Target, a BrnT family toxin from Pseudomonadota: MELEYDPNKRDKTLTERGLDFARAVEVFAGHHFTLEDTREEYVESRYITVGTLDGRMIVMVWTPRGEARRIISMRKANDREQARYAHRLG

Starting nanobody (VHH), numbered sequentially rather than by an antibody scheme: EVQLVESGGGVVQPGGSLRLSCVASRISDSLDFVAWYRQTPGNQRDWLATILGDDDTDYADSVKGRFTVSRDNAKNTVYLQMNSLRPEDTALYYCRDLFTGYWGQGTLVTVSS

Predicted structure:
């Protein structure tokens, strides 16, 4: 799987949240689920993946770019999301 | 059964402003992933904006700079602030919880003199 991302946003996310966009392949390789943010036919759709990294539940936004996946954001799930989605990741 | 309730619609003059609200109607529902749409009679619902759990936002070109989506986590409410309204913005406005796929019943916005 190929990844793309804005290097500046990747660096900011790593510094501020301790999460590296480059490790998205590990999230996709584990247990996860993906929601589609459906938009108009002419507007690029986005996808929201809830999965894990280093045993922590994370939320990742991405969009397809040919054979690659462009990572738009990555963050830790908040307490409500962890409670709500934990059983979906089993 | 309706999981979301939109409110704040009404009649406003061109150039005016309105603030729409989207509230989850069931206990403990969270609004982590919400999108706003609008619909005119005989047409599909048009996507307007999306807000994520970390308050990251995205907008359709037709409303960028005029509409702002925000969330108040303490109230479990998502807002759509609409400024510089035009007659073309007249529509039924919906919020959608992207996790469940549920829609609200909509709130009507009419922009006319």
């Amino acid at each position: 799987m190929e990844l793309e991302y804005d290097p500046n946003k990747r660096d900011k996310t790593l510094t501020e949240r301790g999460l590296d966009f480059a490790r998205a392949v590990e999230v996709f390789a584990g247990h996860h689920f993906t929601l589609e943010d459906t938009r108009e036919e002419y507007v690029e759709s986005r996808y929201i993946t809830v999965g894990t990294l280093d045993g922590r539940m994370i939320v990742m936004v991405w969009t397809p770019r040919g054979e690659a996946r462009r990572i738009i954001s990555m963050r830790k799930a908040n307490d409500r999301e962890q409670a709500r989605y934990a059983h979906r990741l089993g | 059964e309706v999981q979301l309730v939109e409110s704040g619609g009404g009649v406003v003059q061109p150039g005016g402003s309105l603030r729409l609200s989207c509230v989850a109607s069931r206990i403990s529902d969270s609004l982590d992933f919400v999108a706003w749409y609008r619909q005119t009679p005989g047409n599909q619902r048009d996507w307007l904006a999306t807000i994520l759990g970390d308050d990251d936002t995205d907008y359709a070109d037709s409303v960028k700079g005029r509409f702002t989506v925000s969330r108040d986590n303490a109230k479990n409410t998502v807002y759509l602030q609409m400024n510089s309204l035009r007659p073309e913005d007249t529509a039924l406005y919906y919020c959608r919880d992207l996790f469940t796929g549920y829609w609200g019943q909509g709130t009507l916005v009419t922009v006319s003199s």

The site combined hydrophobic strand residues (Phe33, Leu35, Ile48) and nearby Asp37 with helical Arg84 and Tyr85, bordered by more arginines. The binder's Phe33, Leu52 and Phe99 covered the hydrophobic patch, while its aspartates paired with basic side chains. All structures and outcomes here are a model's predictions, not laboratory measurements.

## Mutant 1

Combining S30T, G53R, L98K and F99Y gave a large predicted loss relative to the starting design. No reliable pose emerged, leaving the cause unresolved. G53R may have contributed by placing a bulky cation near the target's Arg75, as may L98K by charging a packing position.

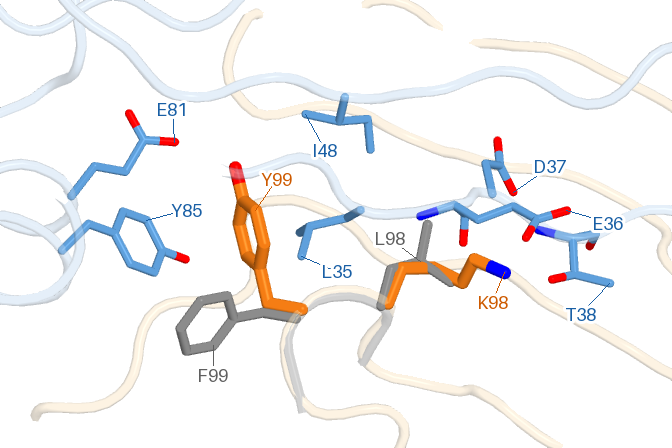
F99Y and L98K overlaid on the earlier pose near target Leu35, Asp37 and Tyr85, with old side chains gray, new ones orange and target residues blue. In every panel, a dashed line is a polar contact in that particular model; only those that persist from model to model count as bonds in the text.

## Mutant 2

L98Q alone was predicted to diminish binding. Leu98, in CDR3, had packed against the target's Asp37. The glutamine mutant could not be placed with confidence, suggesting that a polar amide replaced this packing poorly.

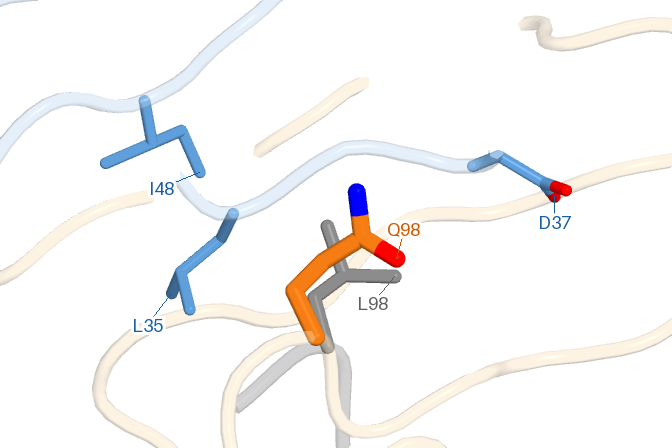
L98Q beside target Leu35, Asp37 and Ile48.

## Mutant 3

S30T, L52E, D54T and L98V together caused a large predicted loss, with no dependable pose. In CDR2, Leu52 had rested on the target's Ile48 and Val61, and Asp54 had paired with Arg75. Charging a hydrophobic contact and removing a salt bridge were both plausible costs.

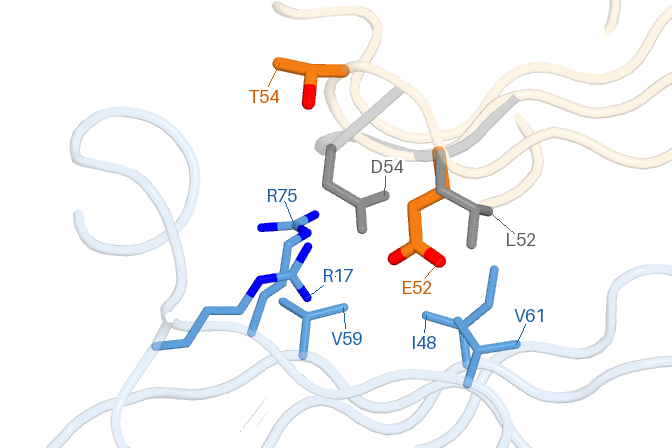
L52E and D54T overlaid on the earlier pose near target Ile48, Val61 and Arg75.

## Mutant 4

D32E left predicted binding essentially unchanged and was not retained. The longer CDR1 side chain formed a salt bridge with the target's Arg80 but gave up the hydrogen bond to Tyr85, and it remained near the like-charged Glu81. The exchange appeared roughly even.

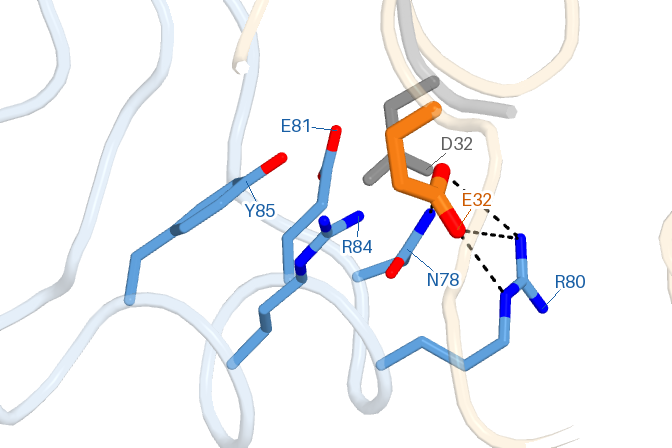
D32E among target Arg80, Glu81 and Tyr85.

## Mutant 5

The set F33V, D54E, D58R and F99D was predicted to diminish binding sharply, and its pose was uncertain. It removed the binder's Phe33 and Phe99 rings, which had both touched the target's Leu35 and Tyr85. It also reversed the charge of Asp58, the partner of the target's Arg39 and Arg46. Any of these changes could have been costly.

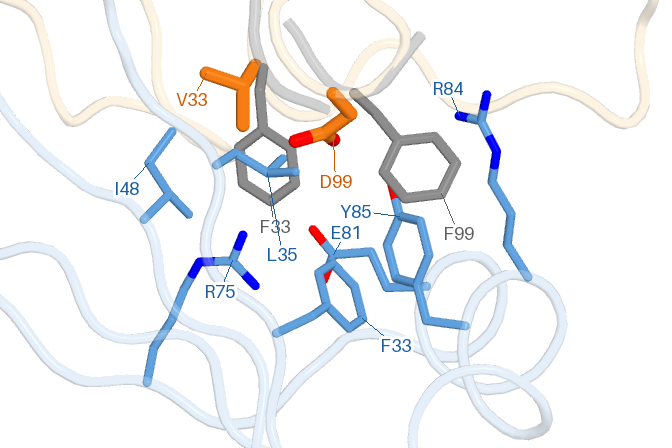
F99D and F33V overlaid on the earlier pose near target Phe33, Leu35, Ile48 and Tyr85.

## Mutant 6

With S30N, F33L, L52F and F99L, the predicted loss was large and no convincing complex formed. Binder positions 33, 52 and 99 all stayed hydrophobic, so the patch may require particular shapes, although the mutation at Ser30 could not be excluded as a cause.

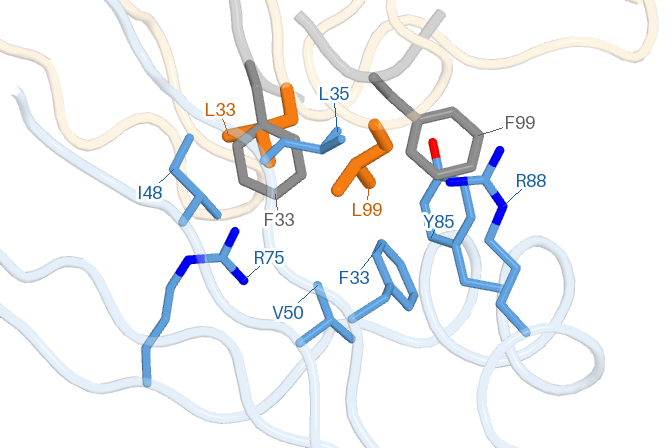
F99L and F33L near target Phe33, Leu35, Ile48 and Tyr85.

## Mutant 7

D55S produced a predicted gain, and this mutant became the working design. Neither residue at this CDR2 position made steady contact with the target. Elsewhere, the binder's Asp32 gained a salt bridge to Arg80 and packing on Tyr85, while its Phe33 shifted from Ile48 and Val59 to Val50. The effect was probably indirect, perhaps from easing repulsion between the binder's Asp54, Asp55 and Asp56.

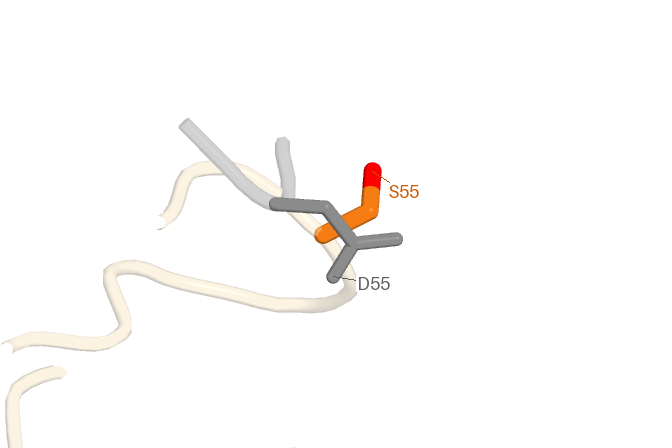
D55S, with no target residue close enough to be drawn.

## Mutant 8

Introduced into the new working design, L98Q gave a predicted loss. Glutamine hydrogen-bonded to the target's Asp37 in place of leucine's packing, and the binder's Tyr37 and Arg96 gained contacts with Thr38. These additions apparently did not compensate for the nonpolar contact.

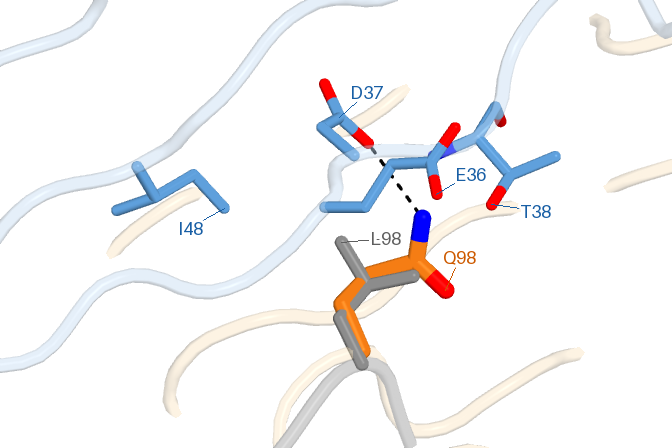
L98Q beside target Glu36, Asp37, Thr38 and Ile48.

## Mutant 9

S28I, F33V, L52F and L98Q were together predicted to diminish binding greatly, and the pose was unresolved. L98Q was already unfavorable alone. Shrinking the binder's Phe33, which lay against Leu35, Val50 and Tyr85, and enlarging Leu52 beside the target's Ile48 may have worsened the fit further.

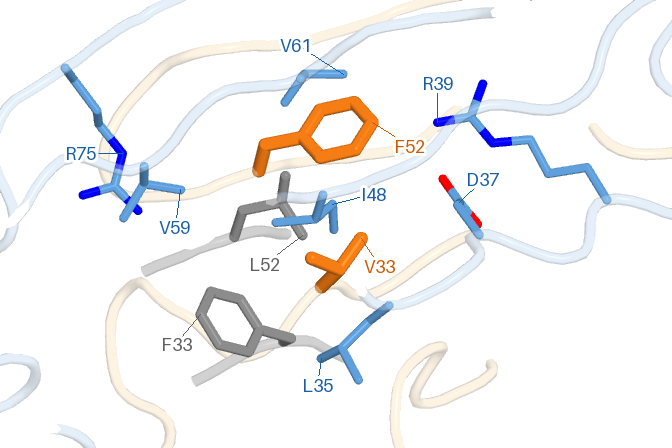
F33V and L52F near target Leu35, Ile48, Val59 and Val61.

## Mutant 10

The single mutation L98G led to a large predicted loss, with no trustworthy placement of the binder. Glycine removed the side chain that had lain on the target's Asp37 and may also have loosened CDR3. Together with the glutamine results, this suggested a need for nonpolar bulk here.

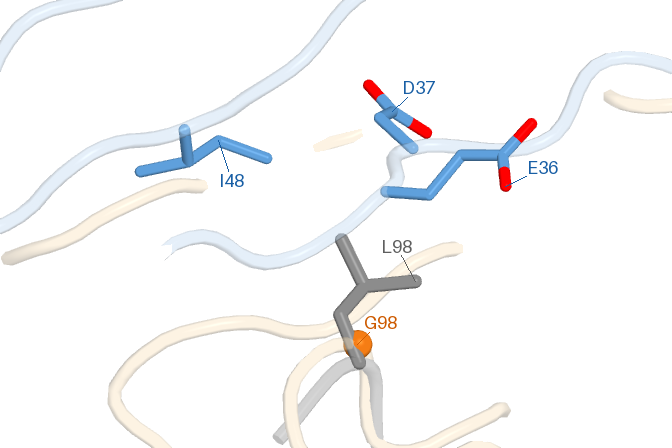
L98G overlaid on the earlier pose near target Glu36, Asp37 and Ile48.

## Mutant 11

S28G, T50I, L98Y and F99I jointly gave a predicted loss. Tyr98 reached the target's Leu35, Glu36 and Ile48 and hydrogen-bonded to the Arg46 backbone, while Ile50 packed on Ile48. However, both left Asp37, to which Thr50 had been hydrogen-bonded, and Ile99 lacked the former ring's contacts with the target's Phe33 and Arg88. Gly28 made no steady contact. The new packing apparently did not offset what was surrendered.

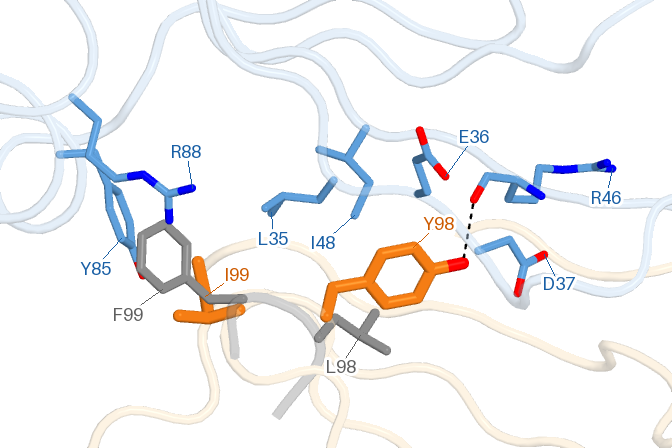
L98Y and F99I among target Leu35, Glu36, Asp37, Ile48 and Tyr85.

## Mutant 12

S30T made no appreciable difference to predicted binding and was not kept. Threonine preserved this CDR1 position's packing on the target's Arg84 and added a hydrogen bond to it, perhaps too exposed to matter. S30T was therefore an unlikely explanation for mutants 1 and 3.

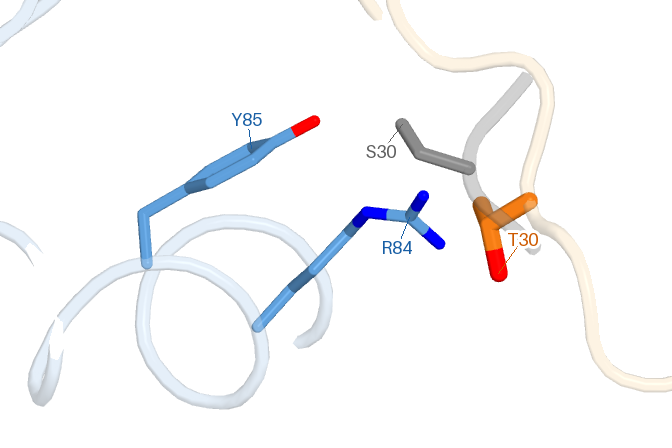
S30T beside target Arg84 and Tyr85.

## Mutant 13

The combination of S28E, L52V, D56Q and F99Y was predicted to boost binding and became the working design. Tyr99 kept the ring's packing on the target's Phe33, Leu35 and Tyr85 and hydrogen-bonded to Arg88. Glu28 formed a backbone hydrogen bond to Arg84, which serine had only grazed. Gln56 replaced a salt bridge to Arg75 with hydrogen bonds to Ser73 and Arg75. Val52 stayed on Ile48 but lost a backbone hydrogen bond to Arg75. Better polar contacts around a preserved hydrophobic center may explain the result, though no mutation could be credited individually.

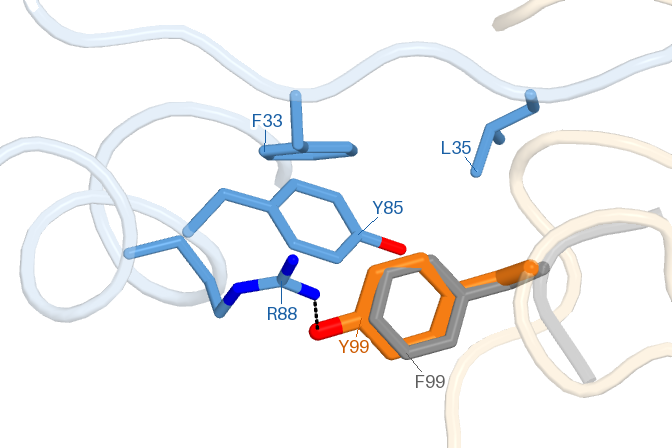
F99Y among target Phe33, Leu35, Tyr85 and Arg88.

## Mutant 14

For D54T, the predicted loss was large, and the pose became unreliable. In the working design, Asp54 hydrogen-bonded to the target's Asn78 and formed a salt bridge with Arg80. Neutral threonine could not supply that charge pairing, which probably helped anchor CDR2.

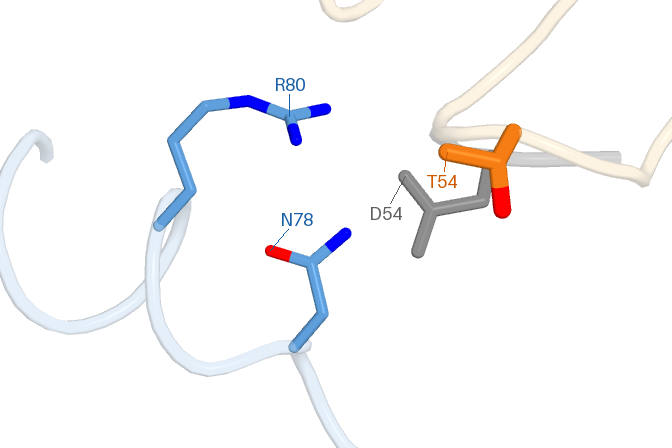
D54T overlaid on the earlier pose near target Asn78 and Arg80.

## Mutant 15

V52F, Q56D, L98Q and Y99F were collectively predicted to diminish binding substantially. Phe52 added packing on the target's Val61 and Asp56 regained its Arg75 salt bridge, but the hydrogen bonds to Ser73 and Arg88 disappeared. Gln98 again traded packing on Asp37 for a hydrogen bond. The binder's Asp32 and Phe33 also lost contact with Tyr85, suggesting a poorer grip on the helix.

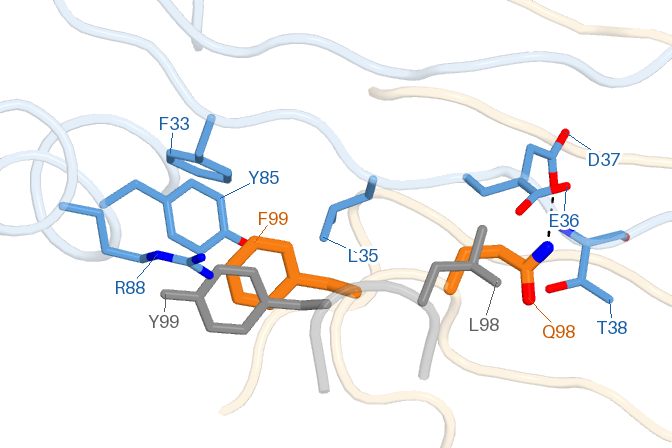
Y99F and L98Q near target Phe33, Leu35, Asp37, Tyr85 and Arg88.

## Mutant 16

A mutant carrying D32Y, T50K, V52A and Q56F showed a large predicted loss and no credible pose. It removed side chains that had bonded to the target's Arg80 and Tyr85 (Asp32), Asp37 (Thr50), and Ser73 and Arg75 (Gln56), and shortened the one resting on Ile48. Their separate costs could not be resolved.

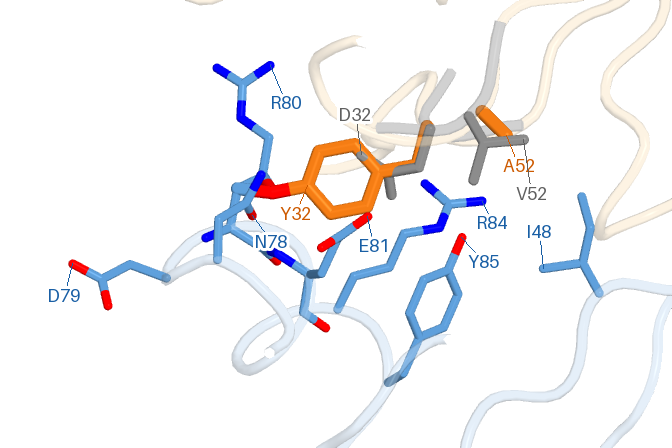
D32Y and V52A near target Ile48, Arg80, Glu81 and Tyr85.

## Final design and target preferences

Mutant 13 was the best design overall, carrying S28E, L52V, D55S, D56Q and F99Y. It showed a large predicted gain over the start, with moderate confidence in the modelled interface.

Final sequence: EVQLVESGGGVVQPGGSLRLSCVASRIEDSLDFVAWYRQTPGNQRDWLATIVGDSQTDYADSVKGRFTVSRDNAKNTVYLQMNSLRPEDTALYYCRDLYTGYWGQGTLVTVSS

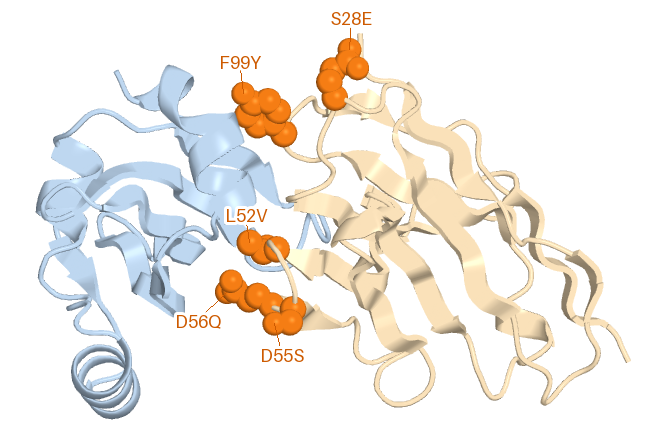
The final complex, with the target pale blue, the binder pale orange and side chains that differ from the start as orange spheres.

The predictions favored a hydrophobic center: aromatic rings at binder positions 33 and 99 against the target's Leu35 and Tyr85, and a modest aliphatic side chain at 52 against Ile48. The evidence for these came only from combined mutations. Single mutations supported leucine at 98, packing on the target's Asp37, which the binder's Thr50 also hydrogen-bonded.

Around this center, the predictions favored acidic or polar partners for the target's arginines. Asp54 and Asp32 faced Arg80, Asp29 faced Arg84, Asp58 faced Arg39 and Arg46, Gln56 met Arg75, and Tyr99 met Arg88. Away from the target, serine was preferred to aspartate at 55.

The clearest changes to avoid were glutamine or glycine at 98 and threonine at 54. Every combination that removed a ring at 33 or 99, or put phenylalanine at 52, also gave a predicted loss. A new hydrogen bond or salt bridge did not by itself ensure a predicted gain.